# Replacements in a minibinder against a Porticoccaceae S9 peptidase

The starting design was a three-helix, 75-residue minibinder modelled against the peptidase S9 prolyl oligopeptidase catalytic domain-containing protein of a Porticoccaceae bacterium. All structures and outcomes here reflect a model's predictions, not bench measurements.

Target sequence: MQFWTNRGFAVIDLNYRGSSGFGRDYREKLYGKWGEYDIQDIQAAAEYFSQQQMIDKNRCIIRGSSAGGYTVLSALTKLTFFKTGACLYGIGDLQKLATDTHKFESKYLDTLIGDPLNQQEIYQQRSPINHIDDIDCPVIFLQGLKDKVVPPSQSQSMVDKLIQKDIAVEYVTFKDEGHGFKKPKNIEDALNRELSFYLNVLSLNQQ

Starting sequence: SIVSQLLGNLRKLAEAIRNGEVDDDEEALDYIEVKFMLFAQFEDEFPPEERREARRYLRFFDREADRLERELARR

This is the structural model for those sequences.
């Protein structure tokens, strides 16, 4: 966080891995109320901090990892407040992830078409990949290629569709990383690539 | 169905954790966090009996996440 604020960035960082001394209660506020977090609440918070002169509304970026990356993409499909965003091993297709099997099991249930049509429409509406036309700002994606928790296809599908729409996108991959970046050189590379992307986006907007 | 497949995946993860098949504490936490997010997105679409079963798995995951976070904080 200090890295960004020392450079005059206002950053909303959506990281759901935070541990706390309150454990279960904190997790219930994040996870059990996940559907209660509203994109409008994110915009209201950003506008409040801008009105309090804590942030520069012309340099606001949104970033998040894992489930927070899903929230980043959802916010970018619904809001025009943020100039750019970063999705770190995030989720664009809820249906595909919900039916995805990890290495422990699964083979043949995937062929069942069981959900009512109106539920299928709801599931599609909740996935950012079905709202690509609503994203109008540059986006950077960072992804480990050995990720078994959120497969790389989640980011790859988003990147491919954004390129088809002529949205500026950068896709940074690490072939020796799983879910979350652990190697110091990769963490440093990821942070520098993200910074360079933001500086390029903000410099072009200022020229 | 999508919710029935999600329920099956919750069951499989719970079994894997109980059987010690997820050795890495951070990896276990990562799976748990994603399963909580998915359940929150689909919660209202579960039939009541399946929703109750899914919530039982999530309560187990909540306890495991507490234990794992304490273990990692001591390192």
């Amino acid at each position: 966080m200090q890295f960004w604020t020392n450079r005059g960035f206002a950053v909303i960082d959506l990281n759901y891995r935070g541990s706390s001394g309150f454990g279960r209660d904190y997790r219930e506020k994040l996870y059990g109320k996940w559907g209660e977090y509203d994109i409008q609440d994110i915009q209201a918070a950003a506008e409040y901090f801008s009105q309090q002169q804590m942030i520069d509304k012309n340099r606001c970026i949104i970033r998040g990892s894992s489930a927070g990356g899903y929230t980043v993409l959802s916010a970018l499909t619904k809001l025009t407040f943020f100039k750019t965003g970063a999705c770190l091993y995030g989720i664009g297709d809820l249906q595909k992830l919900a039916t995805d099997t990890h290495k422990f099991e699964s083979k043949y249930l995937d062929t069942l078409i069981g959900d009512p049509l109106n539920q299928q429409e709801i599931y599609q509406q909740r996935s950012p990949i079905n709202h690509i036309d609503d994203i109008d700002c540059p986006v950077i994606f960072l992804q480990g290629l050995k990720d078994k928790v959120v497969p790389p296809s989640q980011s790859q599908s988003m990147v491919d569709k954004l390129i088809q729409k002529d949205i500026a996108v950068e896709y940074v991959t690490f072939k020796d990383e799983g879910h979350g970046f652990k190697k110091p050189k990769n963490i440093e590379d990821a942070l520098n690539r993200e910074l360079s992307f933001y500086l390029n986006v903000l410099s072009l907007n200022q020229q | 169905s999508i919710v029935s497949q999600l329920l099956g995946n919750l069951r499989k993860l719970a079994e894997a954790i109980r059987n010690g098949e997820v050795d890495d504490d951070e990896e276990a936490l990562d799976y748990i966090e994603v399963k909580f997010m998915l359940f929150a997105q689909f919660e209202d679409e579960f039939p009541p009996e399946e929703r109750r079963e899914a919530r039982r798995y999530l309560r187990f995951f909540d306890r495991e996440a507490d234990r794992l976070e304490r273990e990692l904080a001591r390192r």

Binder helix 2 laid V34, M37, L38 and F42 along a largely hydrophobic surface that included target L94, L97 and V149. Helix 1 lay beside target T99 and F104, while acidic residues on helix 3 paired with target R24 and R27. Each trial was compared with the parent sequence, meaning the best design up to that point.

## Trial 1: E33D, M37F, Q41I

On helix 2, E33 had grazed target R17, M37 had touched target W34, A67, I91 and L94, and Q41 had hydrogen-bonded to target Y70. With these replacements, predicted affinity roughly held, and the parent sequence stayed. D33 formed a salt bridge with target R17, F37 added contact with target Y70, and I41 touched that ring without the hydrogen bond. Gains and losses may have cancelled.

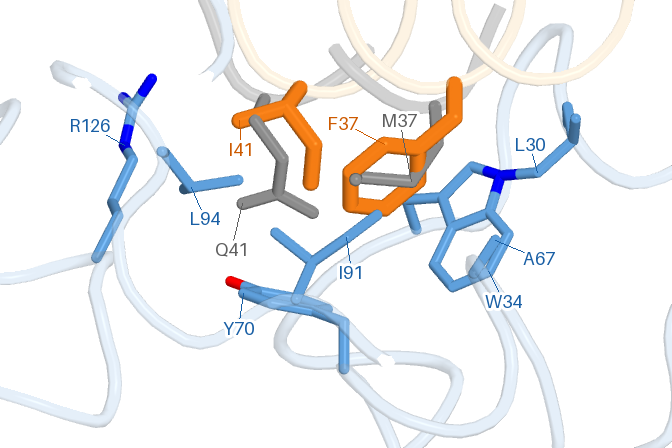
M37F and Q41I near target W34, Y70 and L94, with old side chains gray, new ones orange and target residues blue. Dashes in these pictures mark polar contacts in a single prediction; the text goes by what most predictions agree on, which may be fewer bonds.

## Trial 2: Q41G

Besides its hydrogen bond, binder Q41 had rested against target Y70 and L94. With Q41G, the binder was predicted to hold the target more loosely, and the replacement was dropped. The pose shifted, and G41 hydrogen-bonded to the backbone of target K33 and W34. A side chain here probably helped seat helix 2.

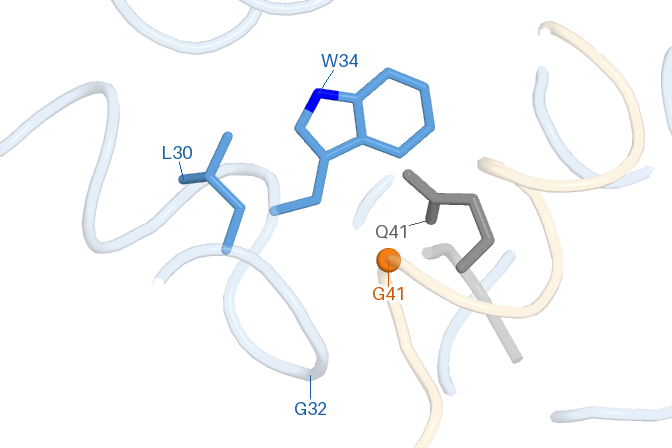
Q41G near target L30, G32 and W34, with the old binder overlaid on the new pose.

## Trial 3: D30K

D30, on helix 2, had paired with target R17 and touched target V149 and H179. Predicted binding of the D30K variant was severely impaired, and it was discarded. K30 kept the packing but lost the salt bridge. A long, positive side chain probably fitted poorly beside the arginine.

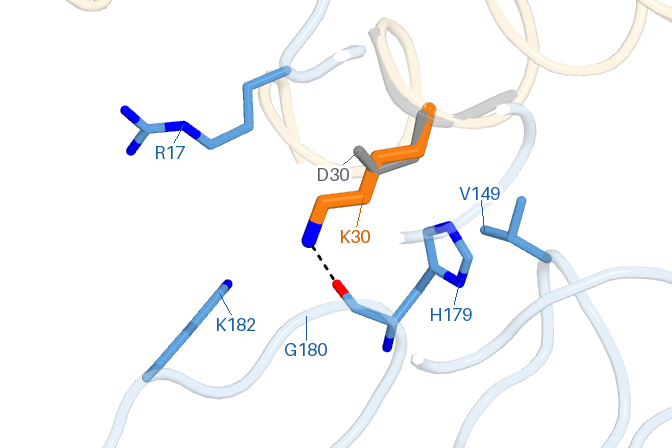
D30K near target R17, V149 and H179.

## Trial 4: Q5L, D30E, R59D

Q5 on helix 1 had touched target T99, D30 had paired with target R17, and R59 on helix 3 had lacked a lasting partner. The consequence was weaker predicted binding, so none was kept. L5 met target A98, L109 and L112, E30 traded the salt bridge for a hydrogen bond to target H179, and D59 hydrogen-bonded to target Y31. This trial alone could not apportion the loss.

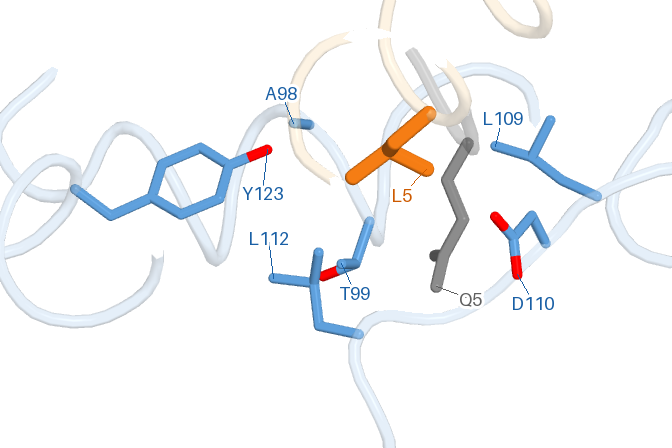
Q5L near target A98, T99, L109 and L112.

## Trial 5: E26W, F36Y, E69Q

Binder E26 and E69 had formed salt bridges with target K182 and R27, respectively, and F36 had touched target Y31. As a result of the replacements, computed affinity decreased, and the parent sequence stood. W26 lay against target R17, Y36 against target R27 and Y31, and Q69 against target F22. These contacts may not have repaid the lost charge pairs.

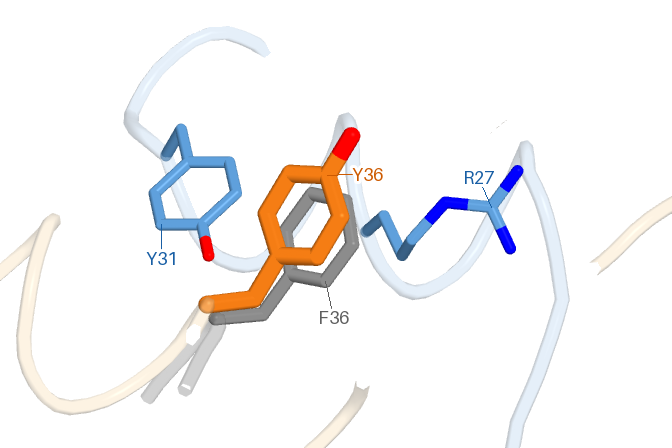
F36Y beside target R27 and Y31.

## Trial 6: D30E

Binder D30, the partner of target R17, was lengthened by a methylene group. This binder was expected to bind more loosely and was set aside. E30 still touched target V149 and H179 but lost the salt bridge. Since the charge was unchanged, length seemed the likely problem.

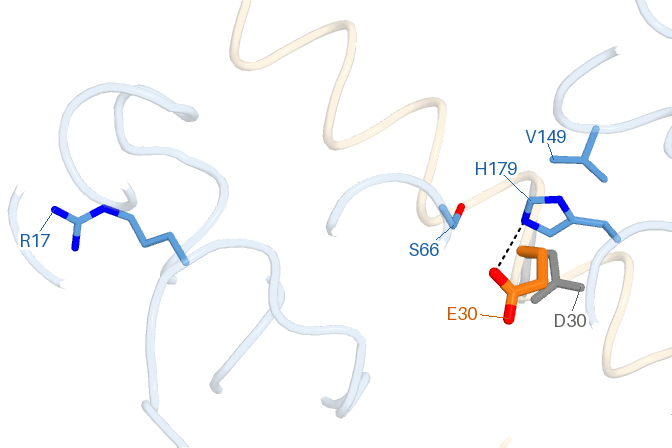
D30E near target R17, S66, V149 and H179.

## Trial 7: S1Y, K12H, L13N

The binder's terminal S1 had brushed target L112 and D115; on helix 1, K12 had touched target E105 and L13 had made no persistent contact. Modelled binding of the variant was greatly impaired, and it was dropped. In a shifted pose, Y1 met target D115, H12 target K107 and Y108, and N13 target F104. Losing leucine may have loosened the binder's helix packing, although no replacement was isolated.

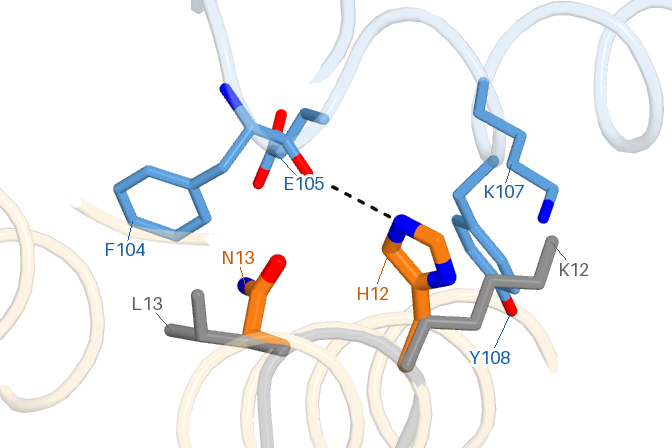
K12H and L13N near target F104, E105, K107 and Y108, with the old binder overlaid on the new pose.

## Trial 8: F42I

F42, on helix 2, had sat against target L94, A98 and Y123. F42I left predicted binding essentially preserved and was not adopted. I42 touched target Q119 and Y123, suggesting that a smaller hydrophobic side chain could serve here.

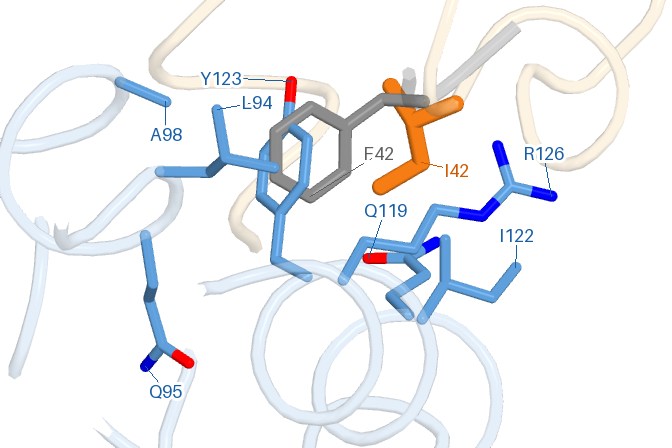
F42I near target L94, A98, Q119 and Y123.

## Trial 9: D66P

D66, on helix 3, had touched target R24 and paired with target R27. As a result of D66P, predicted affinity fell, so aspartate stayed. P66 found no stable partner, and the salt bridges from binder D30 and E45 also disappeared. Charge loss was a plausible cause, perhaps compounded by proline straining the helix.

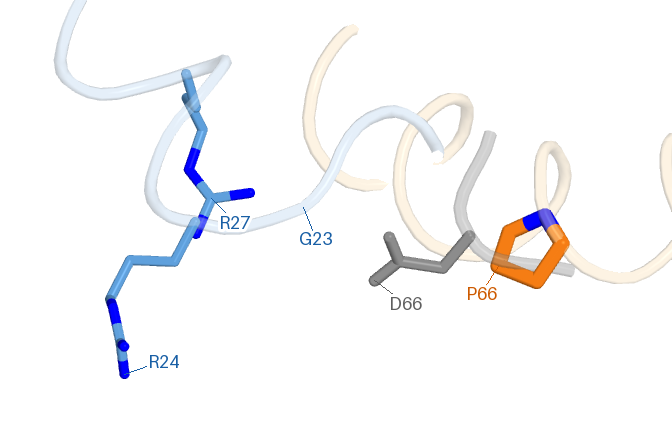
D66P near target G23, R24 and R27.

## Trial 10: D24E

D24, in the loop before helix 2, had not consistently touched the target. With D24E, the binder was predicted to bind far more loosely and was discarded. E24 also lacked a partner, yet the pose moved and binder I2 left target Q95, T99 and D115. Contacts at the replaced position did not explain this.

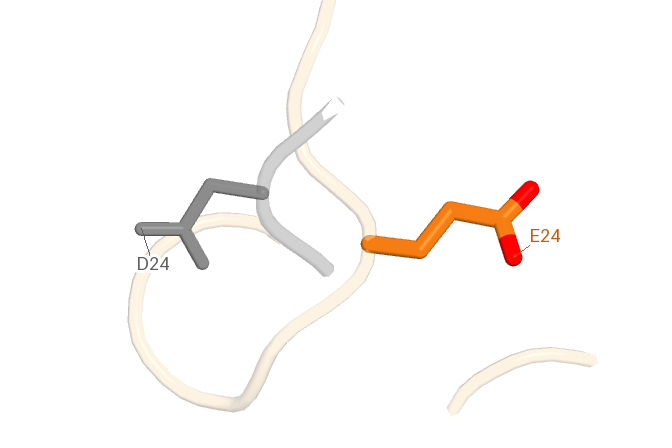
D24E, with the old binder overlaid on the new pose and no target residue near enough to draw.

## Trial 11: I2S, F42W, D66W

Binder I2 had touched target Q95, T99 and Y123, F42 target L94, A98 and Y123, and D66 target R24 and R27. The variant's computed binding was impaired, and the parent sequence remained. S2 hydrogen-bonded to target Q95, D115 and Y123, W42 kept target L94 and Y123, and W66 kept only target R24. The same salt bridges vanished as with D66P, suggesting that position 66 contributed.

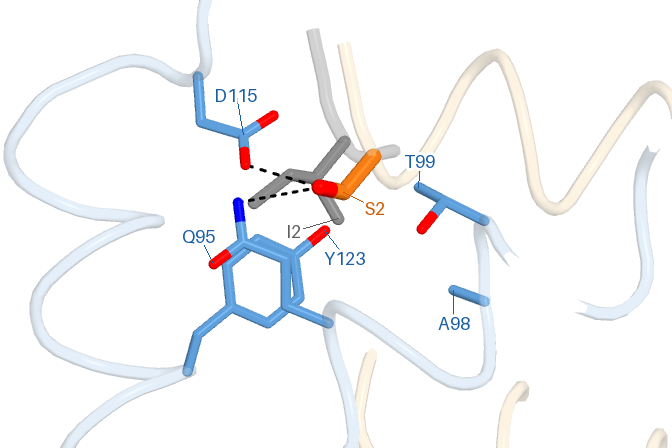
I2S near target Q95, D115 and Y123.

## Trial 12: K12G, D30A, Y31F

Binder K12 had touched target E105, D30 had paired with target R17, and binder Y31 had lain against target H102 and V149. The consequence was stronger predicted binding, and this variant became the parent sequence. G12 only skimmed target F104, A30 kept target V149 and H179, and F31 touched target K148 and V149. The pose shifted, bringing binder I2 to target Q119 and I122. The salt bridge at position 30 was thus dispensable in this combination. Alanine may have fitted where longer residues had not, but no single replacement could be credited.

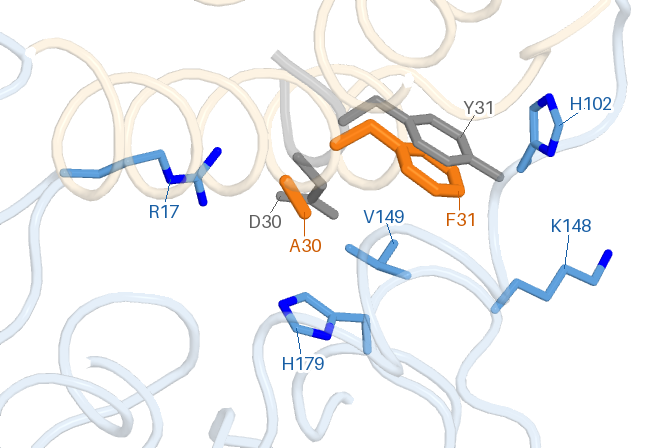
Y31F and D30A near target R17, H102, K148, V149 and H179.

## Trial 13: N9Y

N9, on helix 1, had hydrogen-bonded to the backbone of target A98. As a result of N9Y, modelled affinity decreased, and asparagine was retained. Y9 kept that bond and added packing against target A98 and L109. The contacts left the loss unexplained, though the ring may have been too bulky.

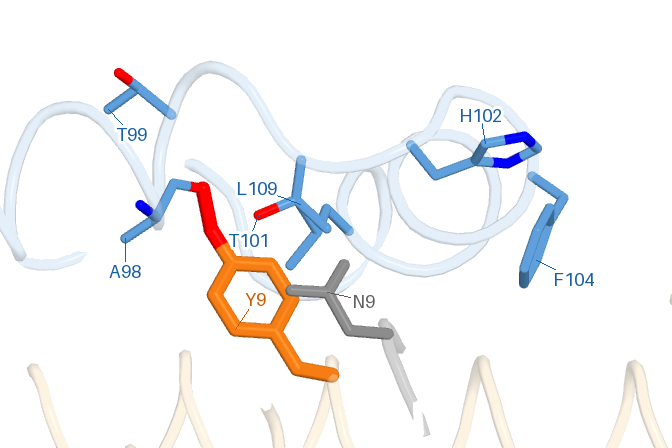
N9Y near target A98, F104 and L109.

## Trial 14: S1V

Binder S1 had lightly touched target L112 and Q119. With S1V, the binder was expected to bind much more loosely and was rejected. The V1 backbone hydrogen-bonded to target D115, while binder I2 lost its bond to target Q119 and binder D44 its salt bridge with target R126. As in the variant containing S1Y, the pose moved, perhaps displaced by a larger terminal residue.

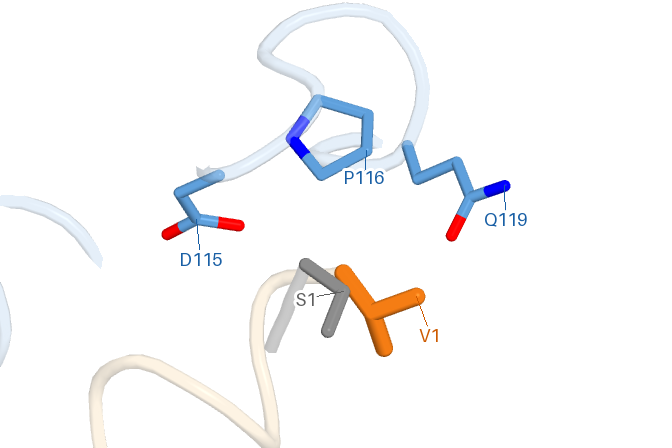
S1V near target D115, P116 and Q119, with the old binder overlaid on the new pose.

## Trial 15: V34I

V34, on helix 2, had rested on target L97. Predicted binding of the V34I variant improved, and it became the parent sequence. I34 kept that contact and reached target V150, so the extra carbon probably filled spare hydrophobic space.

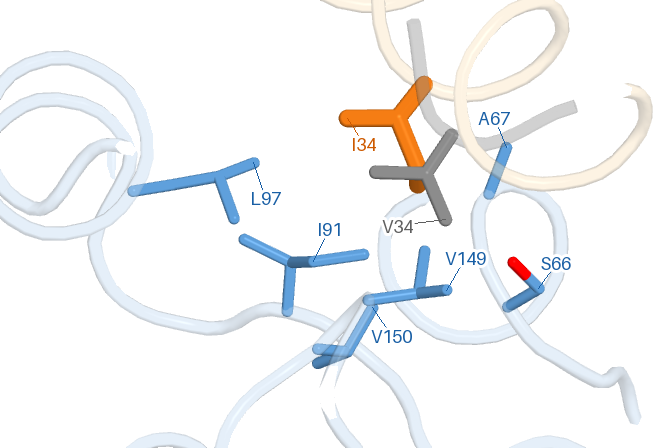
V34I near target L97, V149 and V150.

## The resulting design

The best design carried K12G, D30A, Y31F and V34I. Its interface was modelled with confidence, and it was predicted to bind far better than the starting design.

Final sequence: SIVSQLLGNLRGLAEAIRNGEVDDDEEALAFIEIKFMLFAQFEDEFPPEERREARRYLRFFDREADRLERELARR

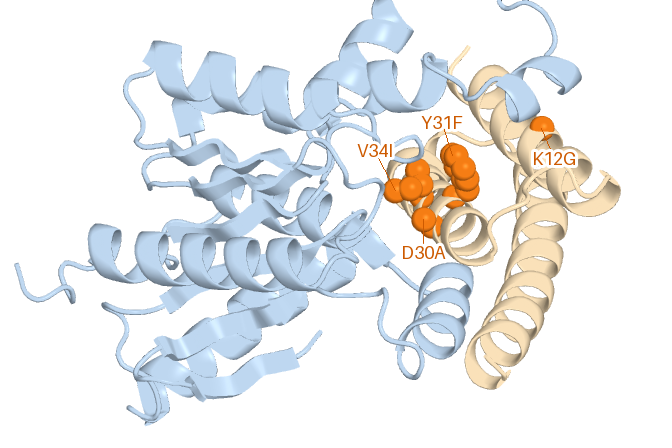
The final complex, with the target pale blue, the binder pale orange and side chains that differ from the start as orange spheres.

## What the target wanted from a binder

The predictions favored a hydrophobic face on helix 2: F31 against target H102, F104 and V149, I34 against target L97 and V150, M37 against target Y70 and I91, and L38 against target L97. Binder position 42 accepted phenylalanine or isoleucine, while position 41 appeared to need a side chain reaching target Y70. Position 30 seemed to suit a short residue, aspartate or alanine, over glutamate or lysine.

Around that face, the favored design paired binder acids with target bases: E26 with K182, D44 and E45 with R126, and D62 and D66 with R27. On the binder, the predictions argued against removing the charge at position 66, enlarging S1 or N9, and lengthening D24, even though that loop residue lay clear of the target.